# Nanobody mutations against a Fundulus heteroclitus CARD domain-containing protein

The target was a CARD domain-containing protein from Fundulus heteroclitus.

Target sequence: ITRVSADEQLREHRTKIIDGISEPVLKSLLDKLLEIEVLSDAEREEIEKEKTRGDKARVLVDMVRRKGNDASSDMIHLLTELDPFFSEHLGLM

Starting nanobody, numbered sequentially: QVQLVETGGGLVQPGGSLRLSCTASGFSLKSRLSTWYRQAPGKQRELVAVIYSRGGFTNYTDSVRGRFTISRDNTKNMVYLQMNSLKPEDTAVYYCNVLFQSSWGQGTQVTVSS

Predicted complex (target, then binder):
Amino acid sequence: ITRVSADEQLREHRTKIIDGISEPVLKSLLDKLLEIEVLSDAEREEIEKEKTRGDKARVLVDMVRRKGNDASSDMIHLLTELDPFFSEHLGLM
Amino acid sequence: QVQLVETGGGLVQPGGSLRLSCTASGFSLKSRLSTWYRQAPGKQRELVAVIYSRGGFTNYTDSVRGRFTISRDNTKNMVYLQMNSLKPEDTAVYYCNVLFQSSWGQGTQVTVSS
Repeated sequence: ITRVSADEQLREHRTKIIDGISEPVLKSLLDKLLEIEVLSDAEREEIEKEKTRGDKARVLVDMVRRKGNDASSDMIHLLTELDPFFSEHLGLM
Repeated sequence: QVQLVETGGGLVQPGGSLRLSCTASGFSLKSRLSTWYRQAPGKQRELVAVIYSRGGFTNYTDSVRGRFTISRDNTKNMVYLQMNSLKPEDTAVYYCNVLFQSSWGQGTQVTVSS
């Protein structure tokens, strides 16, 4: 495939995602990532230990990006389902 | 060369069934998030179904939930959309895609009418 990889998309848009994701969308995203087994229970607990929305988002983005293209693709698609306006603004489709 | 080709559309009566196929050439659909979209005349293209990269997890837009089933056959490098209990509102051109594919195929026309 000749497209930019999803993990590179997360890296490129990292700051915008961290700064812009809302608390309700973040919570829903975490739930769905657990349901489709992109995150383990331990990984979700690690994210939830952070005190701020921004810090939770930072750990999440970096954790999923490091898992590779398939996990990153799932996260990006879930974000487009949960907040299509935000996702369109970021150019994530 | 990367291509996605949709087949299986046609004219059916309300209540009928069709199975759409998406064939990829030039790359593998194995473990790739894949989607079906549809576009009715004068409307924007809308998401219909998604199959996630692993675990066989899927999701659907509300209007097709319970009637449509997305699936993948990695050995044939194909993704399918089984459409049951078709309604006139399902009339559209159906497209398959993968995340970040900027080009669309020709699609396959589904027409549901009495």

All structures were computed, and each effect came from comparing predicted interfaces rather than from measurement.

## 1. p.Leu33Ile and p.Tyr52Thr

Binder Leu33 (CDR1) lay against the target's helical Ser73, Asp74 and His77. Binder Tyr52 (CDR2) touched Ile36, Asp74, His77 and Leu78 and hydrogen-bonded to Glu81. The pair yielded a candidate predicted to grip far less firmly than the starting design, with no reliable placement. Threonine probably could not span tyrosine's patch, though either mutation could have been responsible.

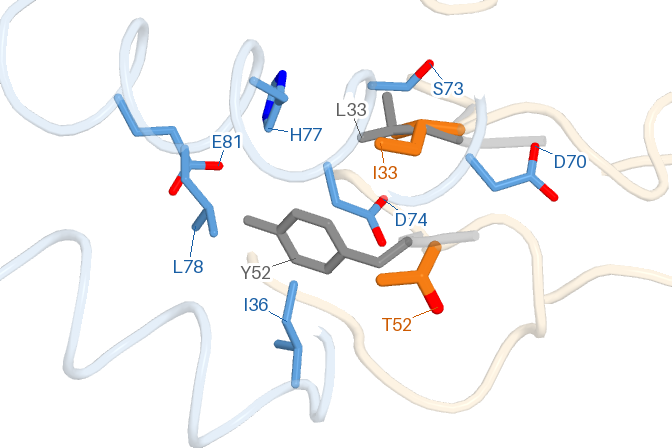
p.Leu33Ile and p.Tyr52Thr overlaid on the earlier pose near target Ile36, Asp74 and His77, with old side chains gray, new ones orange and target residues blue. Throughout, dashed lines are the polar contacts of just the one model drawn; the text follows the consensus of the predictions, so the two can differ.

## 2. p.Ser31Pro and p.Leu33Thr

In CDR1, Ser31 grazed target Asp70, while Leu33 covered Ser73, Asp74 and His77. For predicted binding, the pair was strongly detrimental, leaving the pose uncertain. Proline may have distorted the loop, or threonine offered too little nonpolar surface.

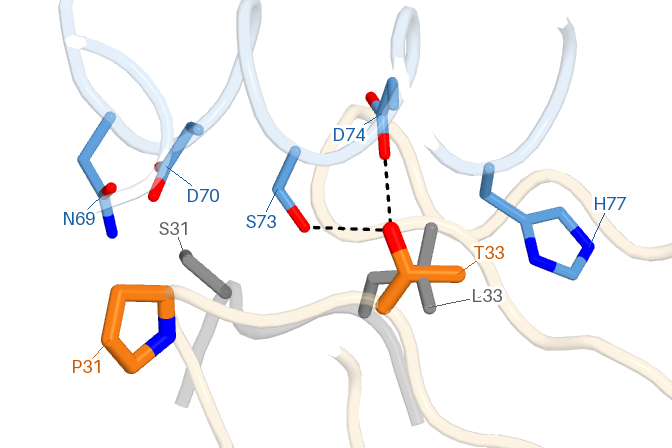
p.Ser31Pro and p.Leu33Thr beside target Asp70, Ser73, Asp74 and His77.

## 3. p.Ser53Lys and p.Leu99Tyr

Ser53 (CDR2) touched target Asp70 and hydrogen-bonded to Asp74 through both backbone and side chain. Leu99 (CDR3) rested on Ser73 and Ile76. Where these mutations were made, predicted affinity fell steeply and no convincing complex emerged. Lysine complemented the aspartates in charge, but either larger residue may have crowded the helix.

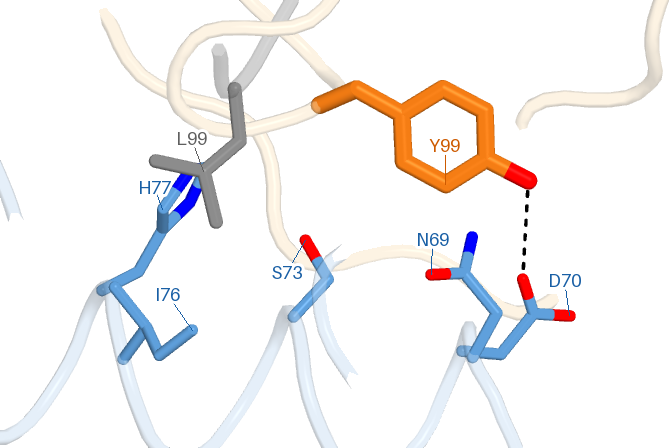
p.Leu99Tyr near target Ser73, Ile76 and His77.

## 4. p.Leu33Thr and p.Gln101Asp

Leu33 sat on the target's Ser73, Asp74 and His77, and Gln101 (CDR3) on its N-terminal Arg3. Engineered into the starting design, the pair greatly loosened modelled binding and left the docking unresolved. Two poor candidates now shared Thr33, casting suspicion on it without isolating it.

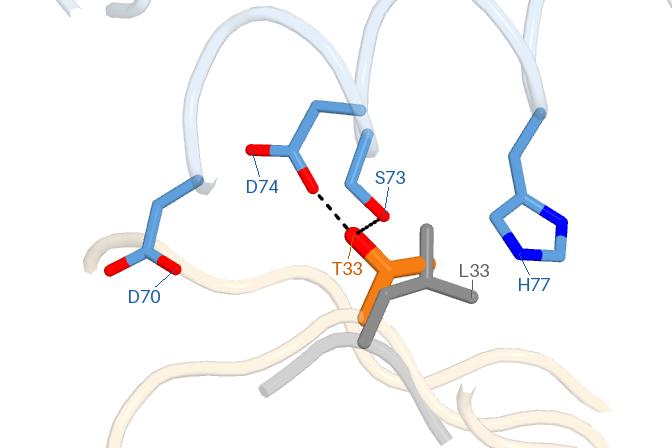
p.Leu33Thr facing target Ser73, Asp74 and His77.

## 5. p.Leu29Val

Leu29 (CDR1) had no persistent target contact. Shortening it yielded a binder predicted to grip more firmly, which became the current lead. Val29 also stayed off the target, but binder Arg32 gained a salt bridge to Asp70, while binder Phe100 left Gln9. The smaller residue may have let CDR1 settle differently.

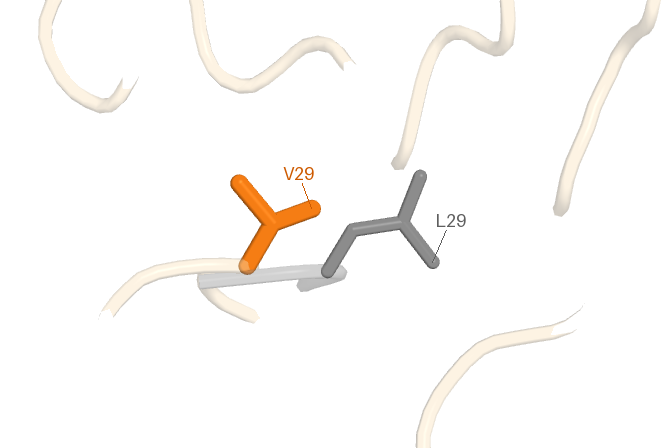
p.Leu29Val, with no target residue near enough to draw.

## 6. p.Tyr52Asn and p.Phe100Tyr

Tyr52 spanned the target patch from Ile36 to Glu81, and Phe100 (CDR3) now touched Ser73. The combination was highly detrimental to predicted binding, with no dependable pose. Losing Tyr52's ring seemed the likelier cause, although the added hydroxyl at 100 was never tested alone.

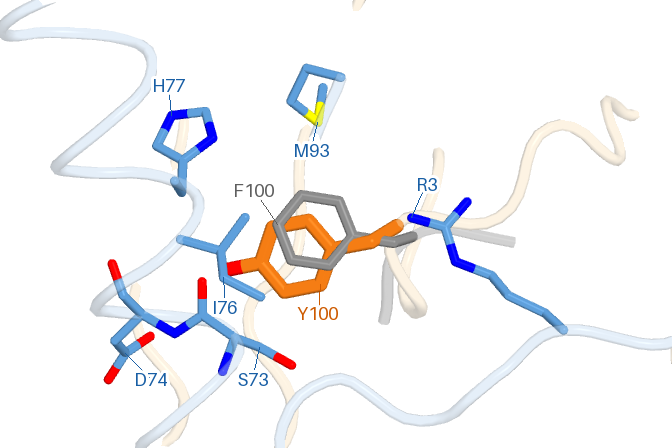
p.Phe100Tyr overlaid on the earlier pose near target Arg3, Ser73 and Ile76.

## 7. p.Val50Met and p.Ser102Lys

Val50 (CDR2) leaned on target His77, and Ser102 (CDR3) just brushed Arg3. With both mutated, computed affinity dropped sharply and the nanobody could not be placed reliably. Methionine may have crowded His77, or lysine may have repelled Arg3.

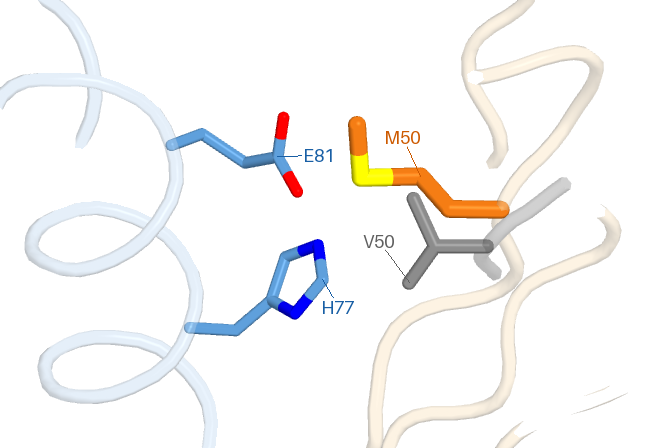
p.Val50Met beside target His77 and Glu81.

## 8. p.Ser53Phe and p.Phe57Leu

Ser53 hydrogen-bonded to target Asp74, while Phe57 (CDR2) covered Glu35, Ile36 and Glu37, where a helix meets a loop. Built into the current lead, these mutations greatly weakened predicted binding and gave no credible pose. A bulky ring at 53 probably suited the acidic surface poorly, but position 57 could also have mattered.

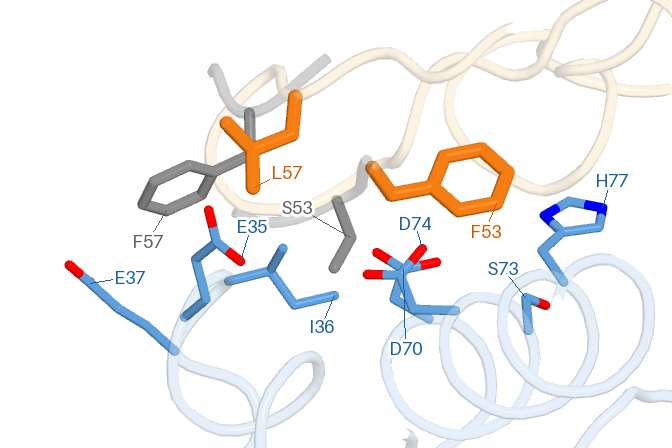
p.Ser53Phe and p.Phe57Leu near target Ile36, Glu37, Asp70 and Asp74.

## 9. p.Ser53Val

Ser53, next to target Asp70 and bonded to Asp74, was mutated alone. This yielded a candidate expected to grip far less firmly than the current lead, its orientation uncertain. Valine, like lysine and phenylalanine, is larger than serine and lacks its hydroxyl, suggesting that Asp74 needed a compact hydrogen-bond donor.

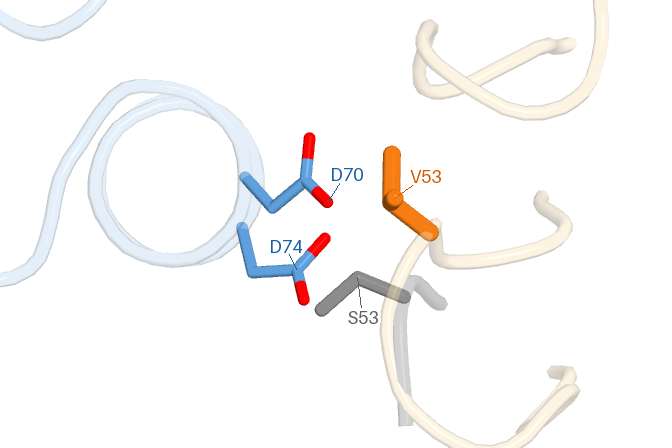
p.Ser53Val beside target Asp70 and Asp74.

## 10. p.Tyr52Ile

Tyr52 contacted target Ile36, Asp74, His77, Leu78 and Glu81. For modelled binding, isoleucine here was severely detrimental, and no trustworthy complex formed. Hydrophobicity alone apparently fell short: isoleucine, threonine and asparagine all lack the ring's breadth and reach.

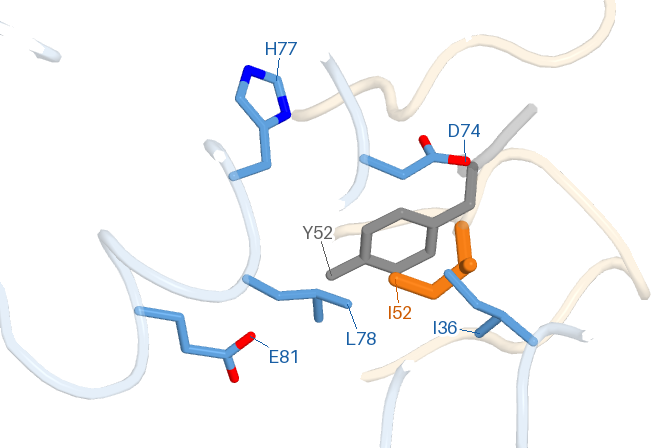
p.Tyr52Ile among target Ile36, Asp74, His77, Leu78 and Glu81.

## 11. p.Arg32Ile and p.Phe57Asp

Arg32 (CDR1) formed the salt bridge to target Asp70, and Phe57 lay over Glu35, Ile36 and Glu37. Where both were replaced, predicted affinity plunged, with no settled pose. Removing a favorable charge pair and putting aspartate beside two glutamates were both plausible causes.

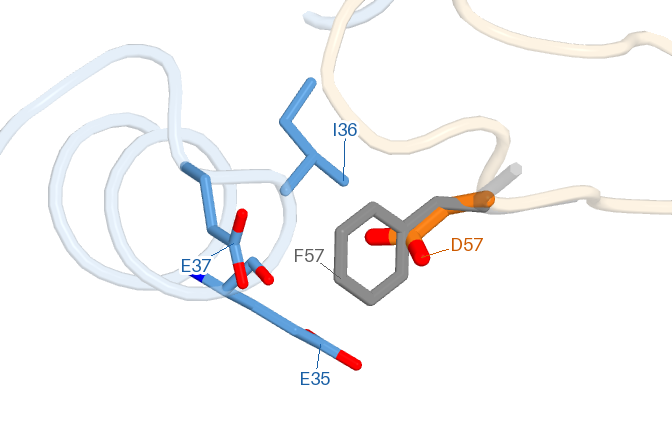
p.Phe57Asp overlaid on the earlier pose at target Glu35, Ile36 and Glu37.

## 12. p.Val29Phe and p.Phe57Tyr

Val29 made no lasting target contact, whereas Phe57 touched Glu35, Ile36 and Glu37. Introduced into the current lead, the pair drastically loosened computed binding and left its position in doubt. Bulk at 29 may have disturbed CDR1, or tyrosine's hydroxyl may have fitted poorly.

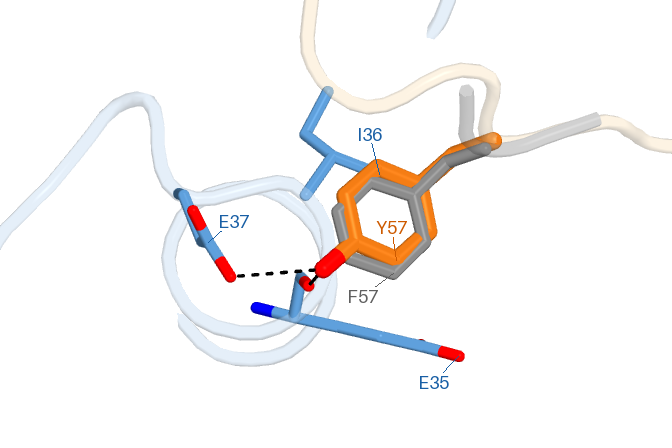
p.Phe57Tyr next to target Glu35, Ile36 and Glu37.

## 13. p.Phe57Leu

Phe57, resting on target Glu35, Ile36 and Glu37, was now mutated alone. The resulting binder was predicted to grip much less firmly and had no reliable pose. This mutation could therefore have sufficed to explain candidate 8. Branched leucine perhaps could not reproduce a flat ring's packing.

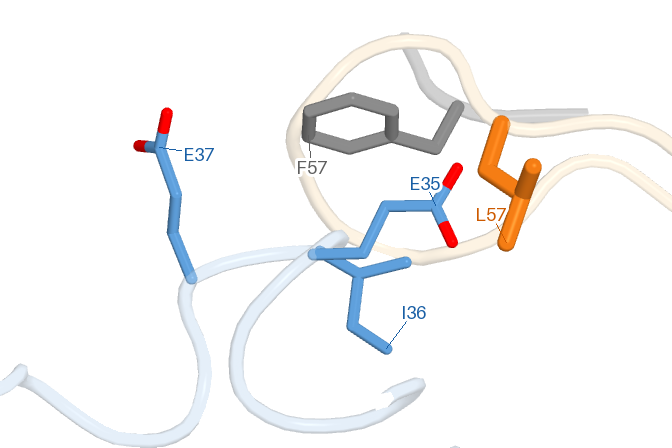
p.Phe57Leu against target Glu35, Ile36 and Glu37.

## 14. p.Ser34Met and p.Phe57His

Ser34 (CDR1) had no regular target contact, and Phe57 covered Glu35 through Glu37. For predicted binding, the pair was beneficial, and both mutations joined Val29 in the current lead.

His57 kept the packing on Ile36 and Glu37 and added hydrogen bonds to Glu37 and the Glu35 backbone. Elsewhere, binder Arg54 reached Glu37, Leu99 regained Ile76, and Phe100 regained Gln9. A compact polar ring plausibly suited this acidic edge, though Met34, still off the target, may have contributed indirectly.

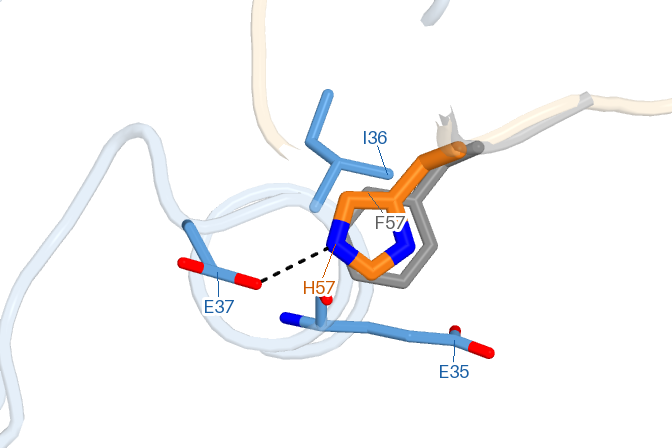
p.Phe57His beside target Glu35, Ile36 and Glu37.

## 15. p.Gly26Arg and p.Leu33Val

Gly26 (CDR1) was not a steady contact, while Leu33 touched target Ser73, Asp74 and His77. With these mutations, expected affinity fell far below the current lead's.

Arg26 found no partner, and Val33 kept Ser73 and His77 but lost Asp74. The Arg32 salt bridge vanished, as did binder Leu47's contact with His77 and Arg54's with Glu37. New hydrogen bonds from Ser53 and His57 to the target backbone, and Leu99 touching His77, did not compensate. Valine, beta-branched like isoleucine and threonine, may have lacked leucine's reach, though replacing glycine could also have strained the loop.

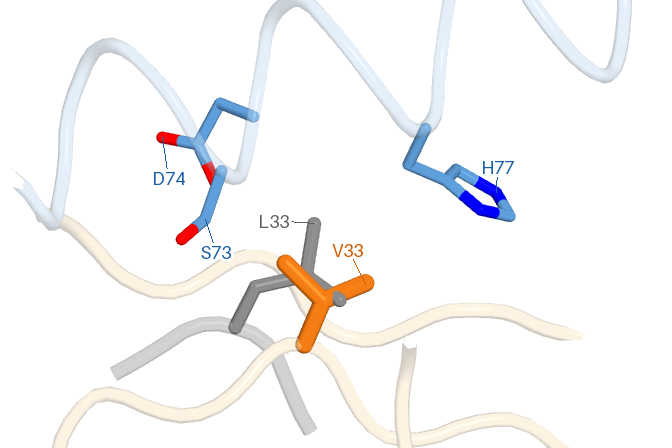
p.Leu33Val facing target Ser73, Asp74 and His77.

## 16. p.Arg32Lys and p.Leu99Pro

Arg32 paired with target Asp70, and Leu99 rested on Ser73 and Ile76. Engineered into the current lead, these mutations tightened predicted binding and were kept.

Lys32 preserved the salt bridge, while Pro99 only skimmed Arg3 and Ser73. Binder Phe100 gave up Ala6, Gln9 and Ile76 but gained a backbone-to-backbone hydrogen bond with Arg3. Proline may have stiffened CDR3 in a useful shape, but the contacts did not clearly explain the gain or apportion it.

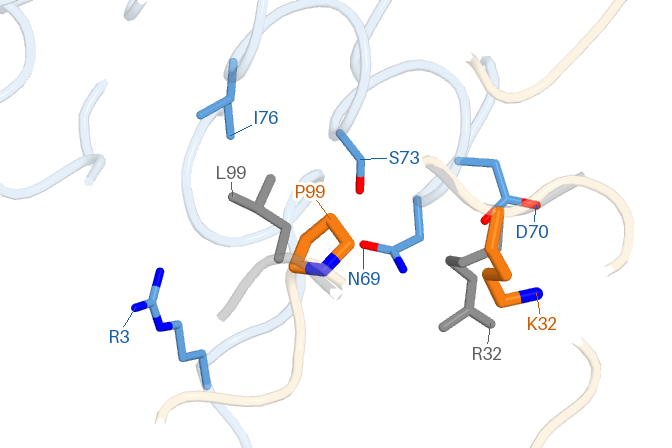
p.Arg32Lys and p.Leu99Pro near target Arg3, Asp70, Ser73 and Ile76.

## What the predictions favored

Candidate 16 was best overall, with a confidently modelled interface and far stronger predicted binding than the start. It carried p.Leu29Val, p.Arg32Lys, p.Ser34Met, p.Phe57His and p.Leu99Pro.

Final sequence: QVQLVETGGGLVQPGGSLRLSCTASGFSVKSKLMTWYRQAPGKQRELVAVIYSRGGHTNYTDSVRGRFTISRDNTKNMVYLQMNSLKPEDTAVYYCNVPFQSSWGQGTQVTVSS

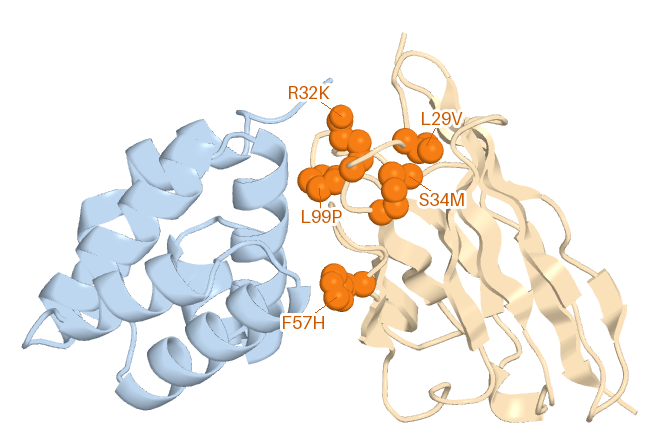
The final complex, with the target pale blue, the binder pale orange and side chains differing from the start as orange spheres.

The predictions favored covering the target helix around Asp74 and His77 with leucine at binder position 33, tyrosine at 52, and nonpolar support from Val50 and framework Leu47. The target's acidic residues suited precise polar partners: a positive charge at 32 for Asp70, a small hydroxyl at 53 for Asp74, and histidine at 57 for Glu37. Behind the interface, valine was preferred at 29, and the best design held target Arg3 through its CDR3 backbone and Ser102.

The clearest things to avoid, each tested alone, were isoleucine at 52, valine at 53 and leucine at 57. Beta-branched residues at 33, bulk at 29, and like charges facing Glu37 or Arg3 also looked unfavorable in the predictions, but only in paired mutations.